Side-chain substitutions in a nanobody against a terminase small subunit

The target is the terminase small subunit of an Alphaproteobacteria bacterium, possibly a single domain of it: MTDAAKNNQEIDQELDALATIIKRAERDLADDKMLTIGGLPERTQAVCAKVAEMPVEDGRQYTARLNALISELDTLGKNIASQQQDLLERLTKMDDENPAQNEPEQNGPGQT

The starting nanobody is: QVQLVESGGGLVQPGRSLRLSCAASGYAVRFLLMAWYRQAPGKQRELVASIEMFGDTDYADSVKGRFTISRDNGKNTVYLQMNSLKPEDTAVYYCNVANLSYWGQGTQVTVSS

In silico complex, binder last:
């Protein structure tokens, strides 16, 4: 296997791993699991830097995948932040609007 | 998380020039497929120009030879230099990373005599 083929294989594997992690996180978020992005932005930027250092003819094949990955990660991060903000607003609104009528009994977490 | 802010629009006479700026944060513009789009009232948003990681550019036929996309990696900013402006260039101009599903406020360009 040539050095270029090994480098392409490493990039392909990292991009596939990142895409898989993001897809799993999107499913977990849709299931109302609490999430953090962790080190995904840093890891994604590292693979971008590796692609940018490749010869143009080798690196060009990855630009569409990199942009899709960055877009998906950005959307995931915004959706996580939105979920947290929506929960905060609902808790605040329950406190304001009539807590005795709107307050769930002590059984909140068991209801999911 | 990518944030993009467009600026530099205004009212200009035909034949004049404007330079639009797109200041980015969250990711380095060097790594992104950055694009300028425009939307005139009652029309669909259209791609105007793009620049990708390796410096290749693309332009809509209606602006080739008049508009130039460029970037300054040190300022994390992408530019659209618009020369020989025409009334049909009147639109709100947006910068975006290709495949992002949301849009900012944009910057208004009005070309009127």
């Amino acid at each position: 296997m040539t050095d270029a083929a090994k480098n392409n294989q490493e990039i392909d594997q990292e991009l596939d791993a990142l895409a898989t992690i993001i897809k799993r996180a999107e499913r977990d978020l849709a299931d109302d699991k609490m999430l953090t992005i962790g080190g995904l932005p840093e890891r994604t930027q590292a693979v971008c830097a590796k692609v940018a250092e490749m010869p143009v003819e080798d690196g060009r094949q990855y630009t569409a995948r990199l942009n899709a990955l960055i877009s998906e990660l950005d959307t995931l991060g915004k959706n996580i932040a939105s979920q947290q903000q929506d929960l905060l607003e609902r808790l605040t609104k329950m406190d304001d609007e009539n807590p005795a009528q709107n307050e769930p009994e002590q059984n909140g977490p068991g209801q999911t | 998380q990518v944030q993009l802010v467009e600026s530099g629009g205004g009212l200009v006479q035909p034949g004049r020039s404007l330079r639009l700026s797109c200041a980015a944060s969250g990711y380095a513009v060097r790594f992104l497929l950055m694009a300028w789009y425009r939307q005139a009232p009652g029309k669909q948003r259209e791609l105007v120009a793009s620049i990708e990681m390796f410096g290749d550019t693309d332009y809509a036929d209606s602006v080739k030879g008049r508009f130039t996309i460029s970037r300054d990696n040190g300022k994390n900013t992408v530019y659209l230099q618009m020369n020989s402006l025409k009334p049909e260039d009147t639109a709100v101009y947006y910068c975006n990373v290709a495949n992002l599903s949301y849009w900012g406020q944009g910057t208004q360009v009005t070309v009127s005599s």

The site is mostly helical, running from target Pro41 to Lys78, and is contacted by all three of the nanobody's binding loops (CDR1, CDR2 and CDR3). Numbering is sequential along each chain and follows no antibody scheme. Every structure, gain and loss described here is computed, not measured. Each variant is compared with the parent sequence, the best design up to that point, and all substitutions are in the nanobody.

The first variant is F54I/D56Q/Y102G. In CDR2, Phe54 lies against target Val51, Ala52, Val56, Gly59, Arg60 and Thr63, and Asp56 forms a salt bridge with that arginine. In CDR3, Tyr102 rests on target Lys78. Computed binding goes down sharply. No reliable complex emerges, so the loss cannot be divided among the two rings and the charge removed.

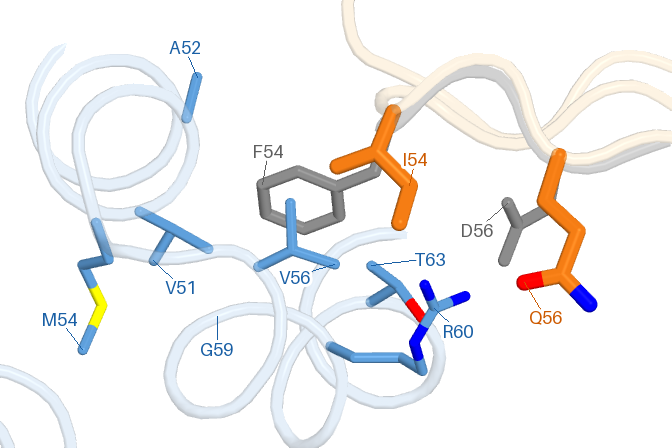
F54I and D56Q overlaid on the parent's pose near target Val56, Arg60 and Thr63, with old side chains gray, new ones orange and target residues blue. Throughout, dashed lines are the polar contacts of just the one model drawn; only those that persist from model to model count as bonds in the text.

F54I alone replaces the ring covering the target's Val51-to-Thr63 patch. It is predicted to be deleterious, and the binding geometry is again uncertain. Isoleucine is also hydrophobic, which suggests that the patch needs the breadth or flatness of a ring.

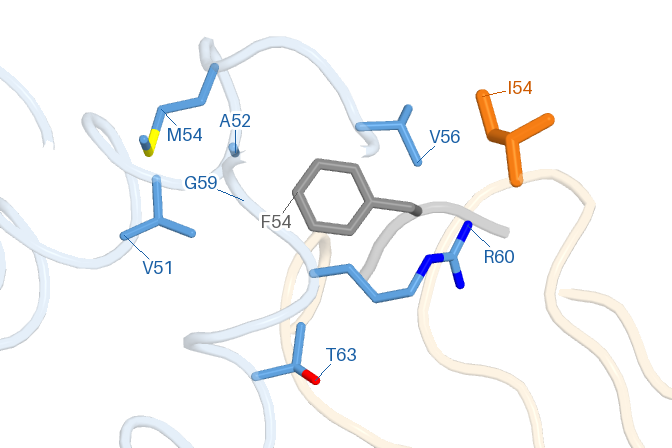
F54I overlaid on the parent's pose beside target Val51, Ala52 and Arg60.

R30G removes a CDR1 side chain that only grazes target Ala52. The substitution is predicted to be neutral. Gly30 has no lasting contact, and although a few contacts shift elsewhere, the arginine appears dispensable. The parent sequence stays.

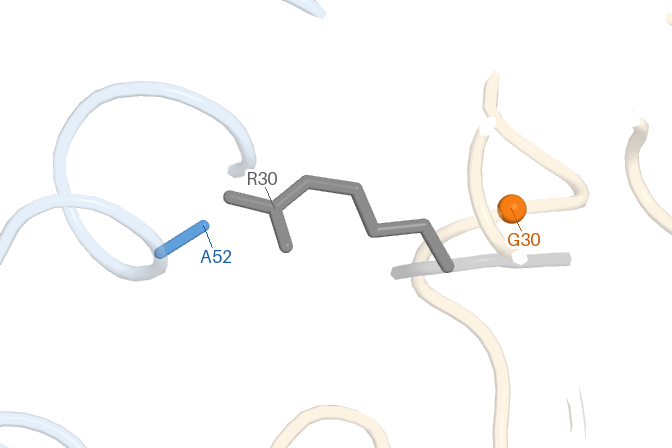
R30G near target Ala52.

L32F/D56G/N99M alters Leu32 of CDR1, which touches target Ile70, the Asp56 salt bridge, and Asn99 of CDR3, which makes a backbone hydrogen bond with target Ser71. This variant is expected to be a weaker binder. Crowding or the lost charge could be responsible, but there is no dependable structure to show which.

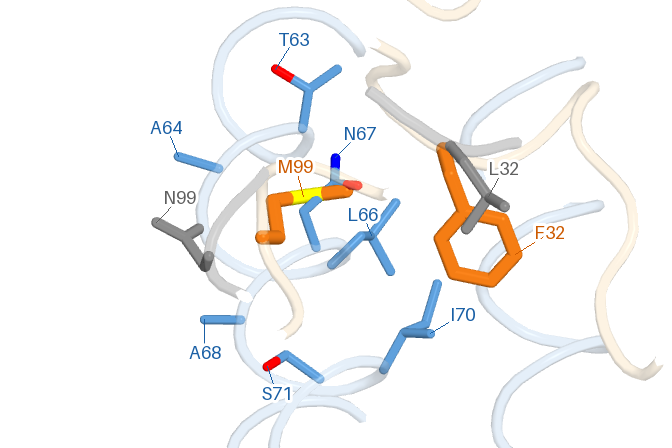
N99M and L32F overlaid on the parent's pose near target Asn67, Ile70 and Ser71.

F31M/F54L/Y102F changes Phe31, a CDR1 residue set against target Cys48, Ala49 and Ala52, together with Phe54 on its patch and Tyr102 on target Lys78. It is predicted to diminish binding greatly. The model finds no convincing placement, plausibly because two interface rings are lost at once.

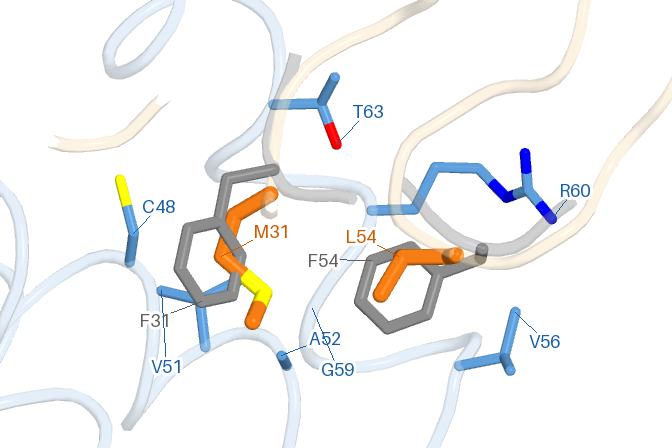
F54L and F31M with target Cys48, Ala52 and Val56.

A28F enlarges a CDR1 residue that just brushes target Gln45. Computed binding goes up. Phe28 reaches target Pro41, Thr44, Gln45, Ile70 and Leu73, probably burying a largely nonpolar surface that alanine left uncovered. This variant becomes the parent sequence.

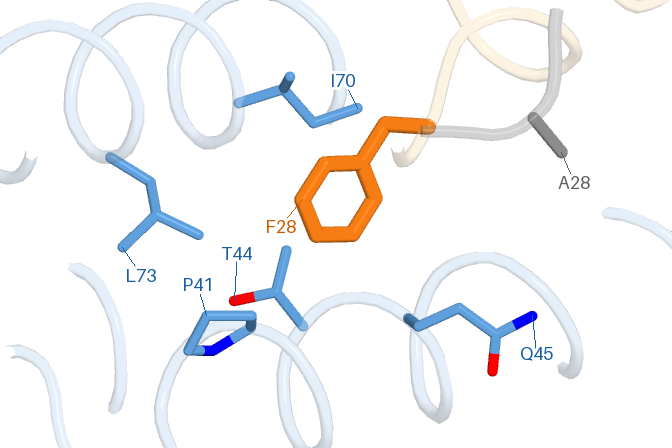
A28F among target Pro41, Thr44, Gln45, Ile70 and Leu73.

F28W puts a still larger ring on that surface between target Pro41 and Leu73. The change is predicted to be harmless but no improvement. Trp28 gains target Cys48 and gives up Leu73, apparently an even trade, and Phe28 is retained.

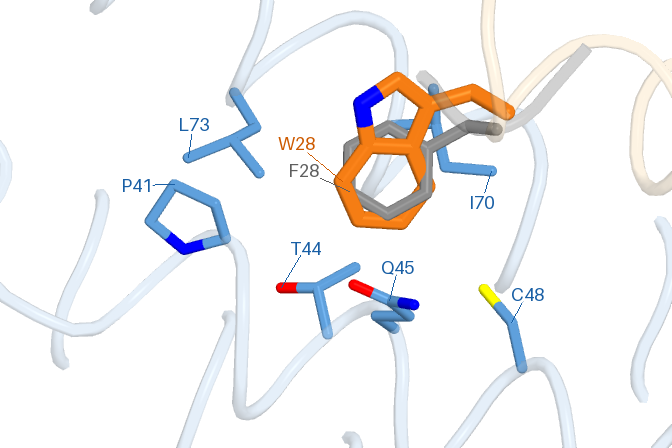
F28W with target Pro41, Cys48, Ile70 and Leu73.

In Y27W/L32F/Y102R, the outgoing residues include Tyr27 of CDR1, on target Pro41, and Leu32, on target Ile70. Tyr102 began beside target Lys78. The combination is predicted to be very harmful, and its pose is unresolved. Extra bulk in CDR1 or a positive charge near the lysine are possible causes.

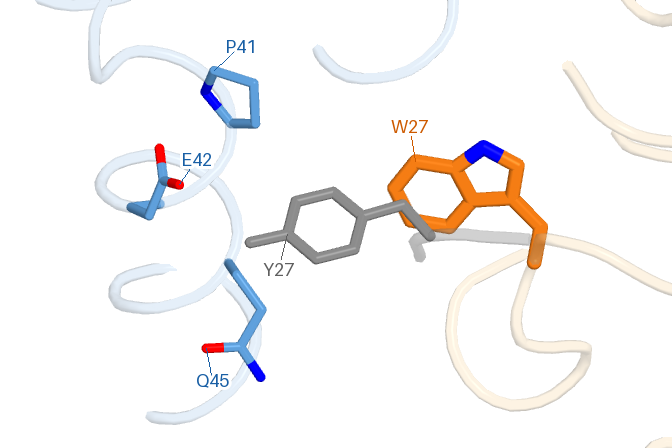
Y27W overlaid on the parent's pose near target Pro41, Glu42 and Gln45.

E52D/N99A shortens two side chains. Glu52 of CDR2 by now only skims target Arg60 and Thr63, while Asn99 has its backbone hydrogen bond with target Ser71. The pair is predicted to boost binding. Ala99 keeps that bond and settles against target Asn67, and Asp52 lightly touches Thr63. A closer fit at 99 may help, though neither substitution is tested alone. Both are carried forward.

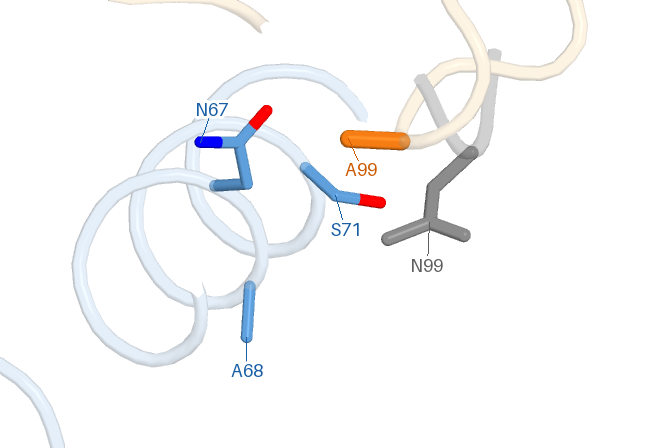
N99A beside target Asn67, Ala68 and Ser71.

L33D introduces a charge at CDR1 Leu33, whose contact is a backbone hydrogen bond with target Asn67. The substitution is predicted to be beneficial. Asp33 preserves the bond, fits against Asn67 and adds side-chain hydrogen bonding to it. A carboxylate can accept a hydrogen bond from the asparagine amide, as leucine cannot, which likely explains the gain. Asp33 joins the parent sequence.

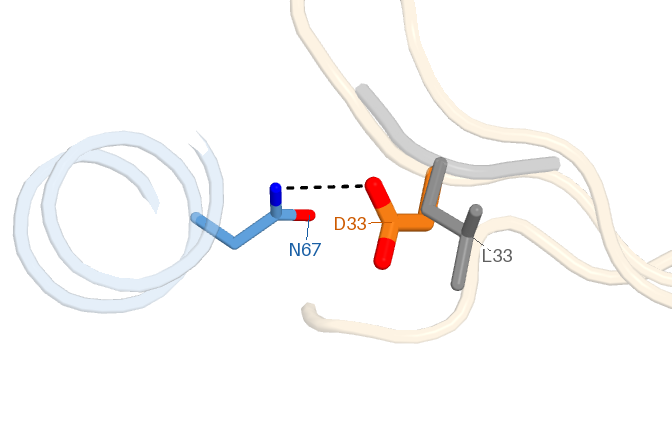
L33D next to target Asn67.

M53L/D56E/S101G changes Met53 of CDR2, on target Ala52 and Thr63, Asp56, paired with target Arg60, and Ser101 of CDR3, which has no regular partner. Computed binding holds steady. Leu53 keeps only Ala52, and Glu56 leaves the arginine for target Val56, while Phe31 picks up target Ala52. These shifts may cancel, and the variant is not adopted.

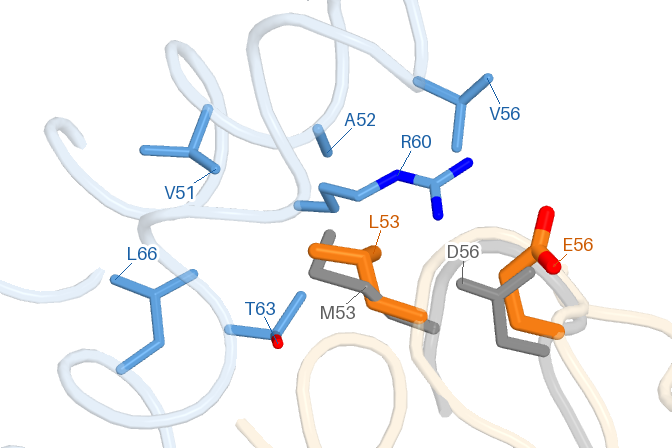
M53L and D56E near target Ala52, Val56, Arg60 and Thr63.

F28Y/A99V adds a hydroxyl to the ring between target Pro41 and Leu73, and branches the alanine beside target Asn67 and Ser71. The result is expected to be a much weaker binder. Tyr28 hydrogen-bonds to the backbone of target Pro41, but Val99 loses the bond with Ser71. Valine may be too bulky here, or the hydroxyl may be costly to bury.

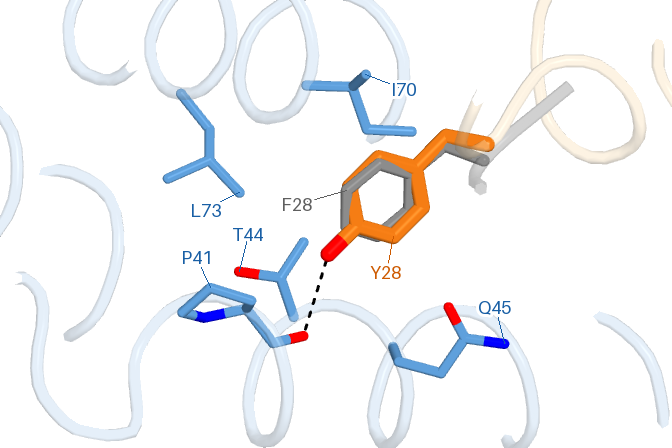
F28Y among target Pro41, Thr44, Ile70 and Leu73.

D33N/F54I/D56Q neutralizes the aspartates facing target Asn67 and Arg60 and takes the Phe54 ring off its patch. Computed binding falls steeply, with no trustworthy pose. F54I is already unfavorable alone, so the cost of the amides remains unclear.

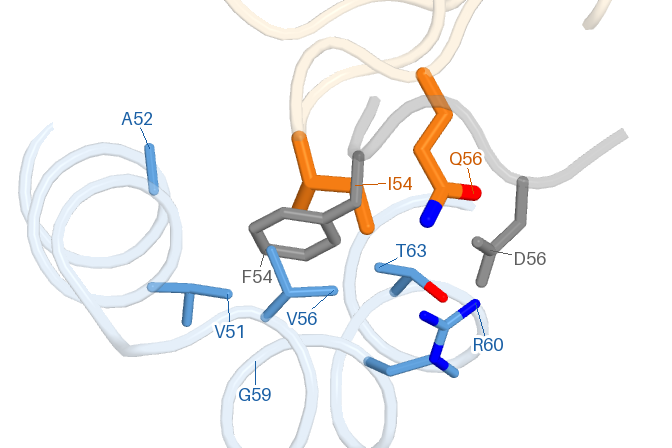
F54I and D56Q with target Val56, Arg60 and Thr63.

D56E/T57A/S101G lengthens the acid paired with target Arg60 and trims Thr57 of CDR2 and Ser101, neither of which has a stable target contact. This set is predicted to be helpful. Glu56 keeps the salt bridge this time, and Ala57 and Gly101 remain unengaged. The contacts do not explain the gain, but all three substitutions enter the parent sequence.

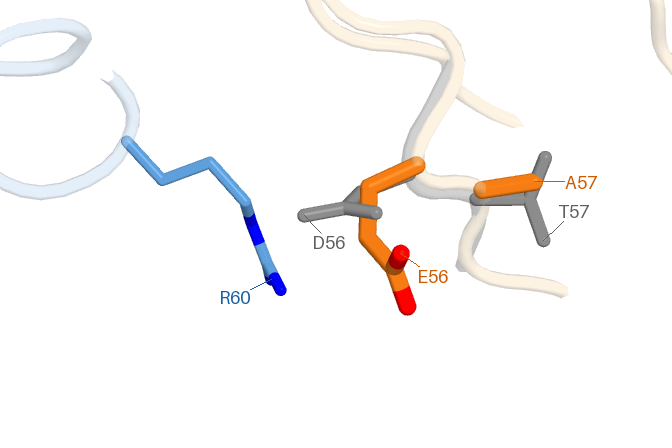
D56E and T57A near target Arg60.

L100Y replaces a CDR3 leucine now lying on target Ile70 and Asp74. Computed binding is essentially unchanged. Tyr100 touches the same residues, so the ring seems to add nothing, and leucine stays.

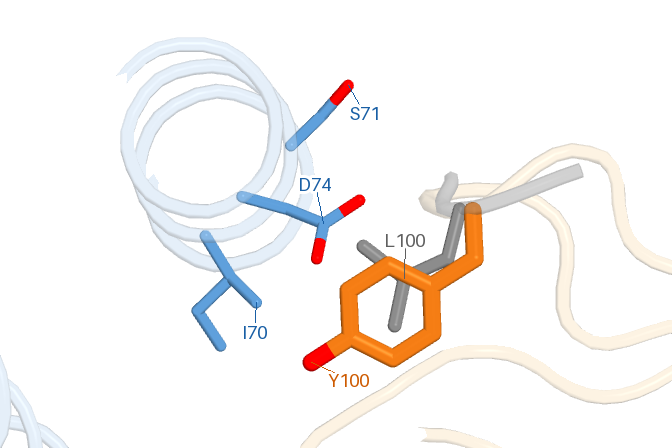
L100Y beside target Ile70, Ser71 and Asp74.

F54L/L100I swaps the ring on the target's Val51-to-Thr63 patch and reshapes the leucine on target Ile70 and Asp74. It is predicted to be strongly deleterious. Ile100 keeps its partners, but Leu54 misses target Arg60, and nanobody Leu32 and Asp33 lose contacts with target Asn67. The smaller residue at 54 may let the whole nanobody shift.

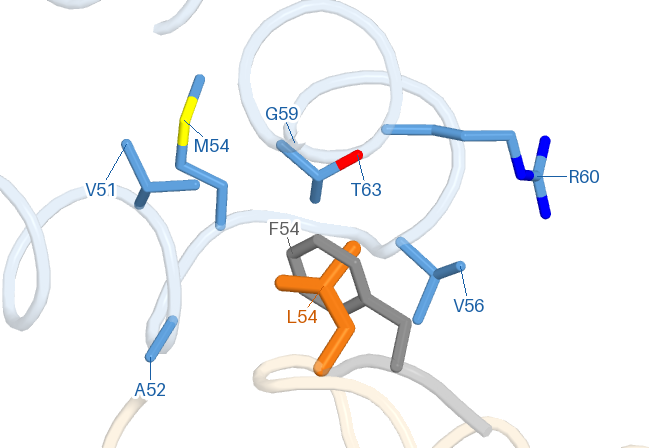
F54L with target Val51, Val56, Arg60 and Thr63.

F28Y/F31V/F54Y replaces the phenylalanines on target Pro41 and Leu73, on Cys48 and Ala49, and on the Val51-to-Thr63 patch. Computed binding drops a long way. Tyr28 again bonds to the target Pro41 backbone but loses Leu73. Val31 trades target Ala49 for Leu66 and a backbone bond with Asn67, while Asp33 loses its side-chain bond there. Tyr54 gives up target Val51, Ala52 and Thr63. The new hydrogen bonds apparently cannot make up for the disturbed packing.

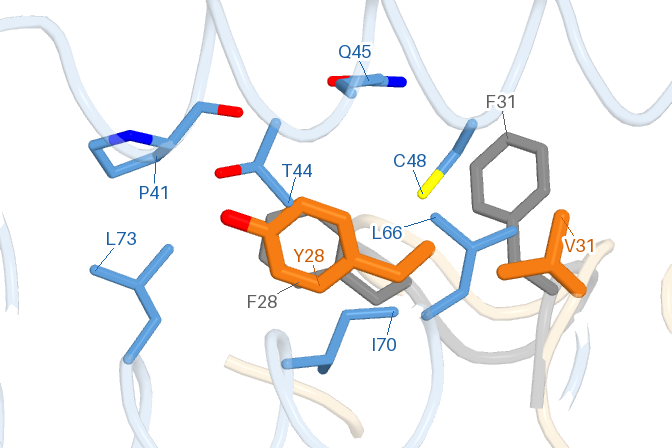
F28Y and F31V near target Pro41, Cys48, Leu66 and Ile70.

The best design carries A28F/L33D/E52D/D56E/T57A/N99A/S101G and is predicted to bind far more strongly than the start, with a confidently modelled interface: QVQLVESGGGLVQPGRSLRLSCAASGYFVRFLDMAWYRQAPGKQRELVASIDMFGEADYADSVKGRFTISRDNGKNTVYLQMNSLKPEDTAVYYCNVAALGYWGQGTQVTVSS

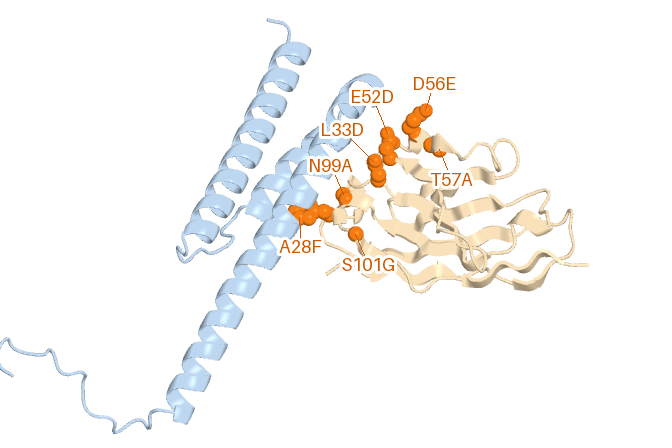
The final complex, with the target pale blue, the nanobody pale orange and side chains that differ from the start as orange spheres.

Against this target, the predictions favor aromatic rings on the nonpolar patches and acids at the polar contacts. Nanobody position 28 suits phenylalanine or tryptophan, covering the surface around target Pro41 and Ile70. Position 54 favors phenylalanine across target Val51 to Thr63, and every variant replacing it fares worse. Phe31 on target Cys48 and Ala49 also seems worth keeping, though it is never changed alone.

Aspartate is favored at 33, where it hydrogen-bonds to target Asn67. In the final model, both Asp52 and Glu56 form salt bridges with target Arg60, and a small Ala99 sits against target Asn67 while keeping the backbone bond with Ser71. Position 100 accepts leucine or tyrosine, and position 30 needs no side chain.

The clearest thing to avoid is an aliphatic residue at 54. On weaker evidence, drawn only from combined substitutions, the predictions also disfavor tyrosine at 28 or 54, phenylalanine at 32, valine or methionine at 99, and loss of the charge at 56.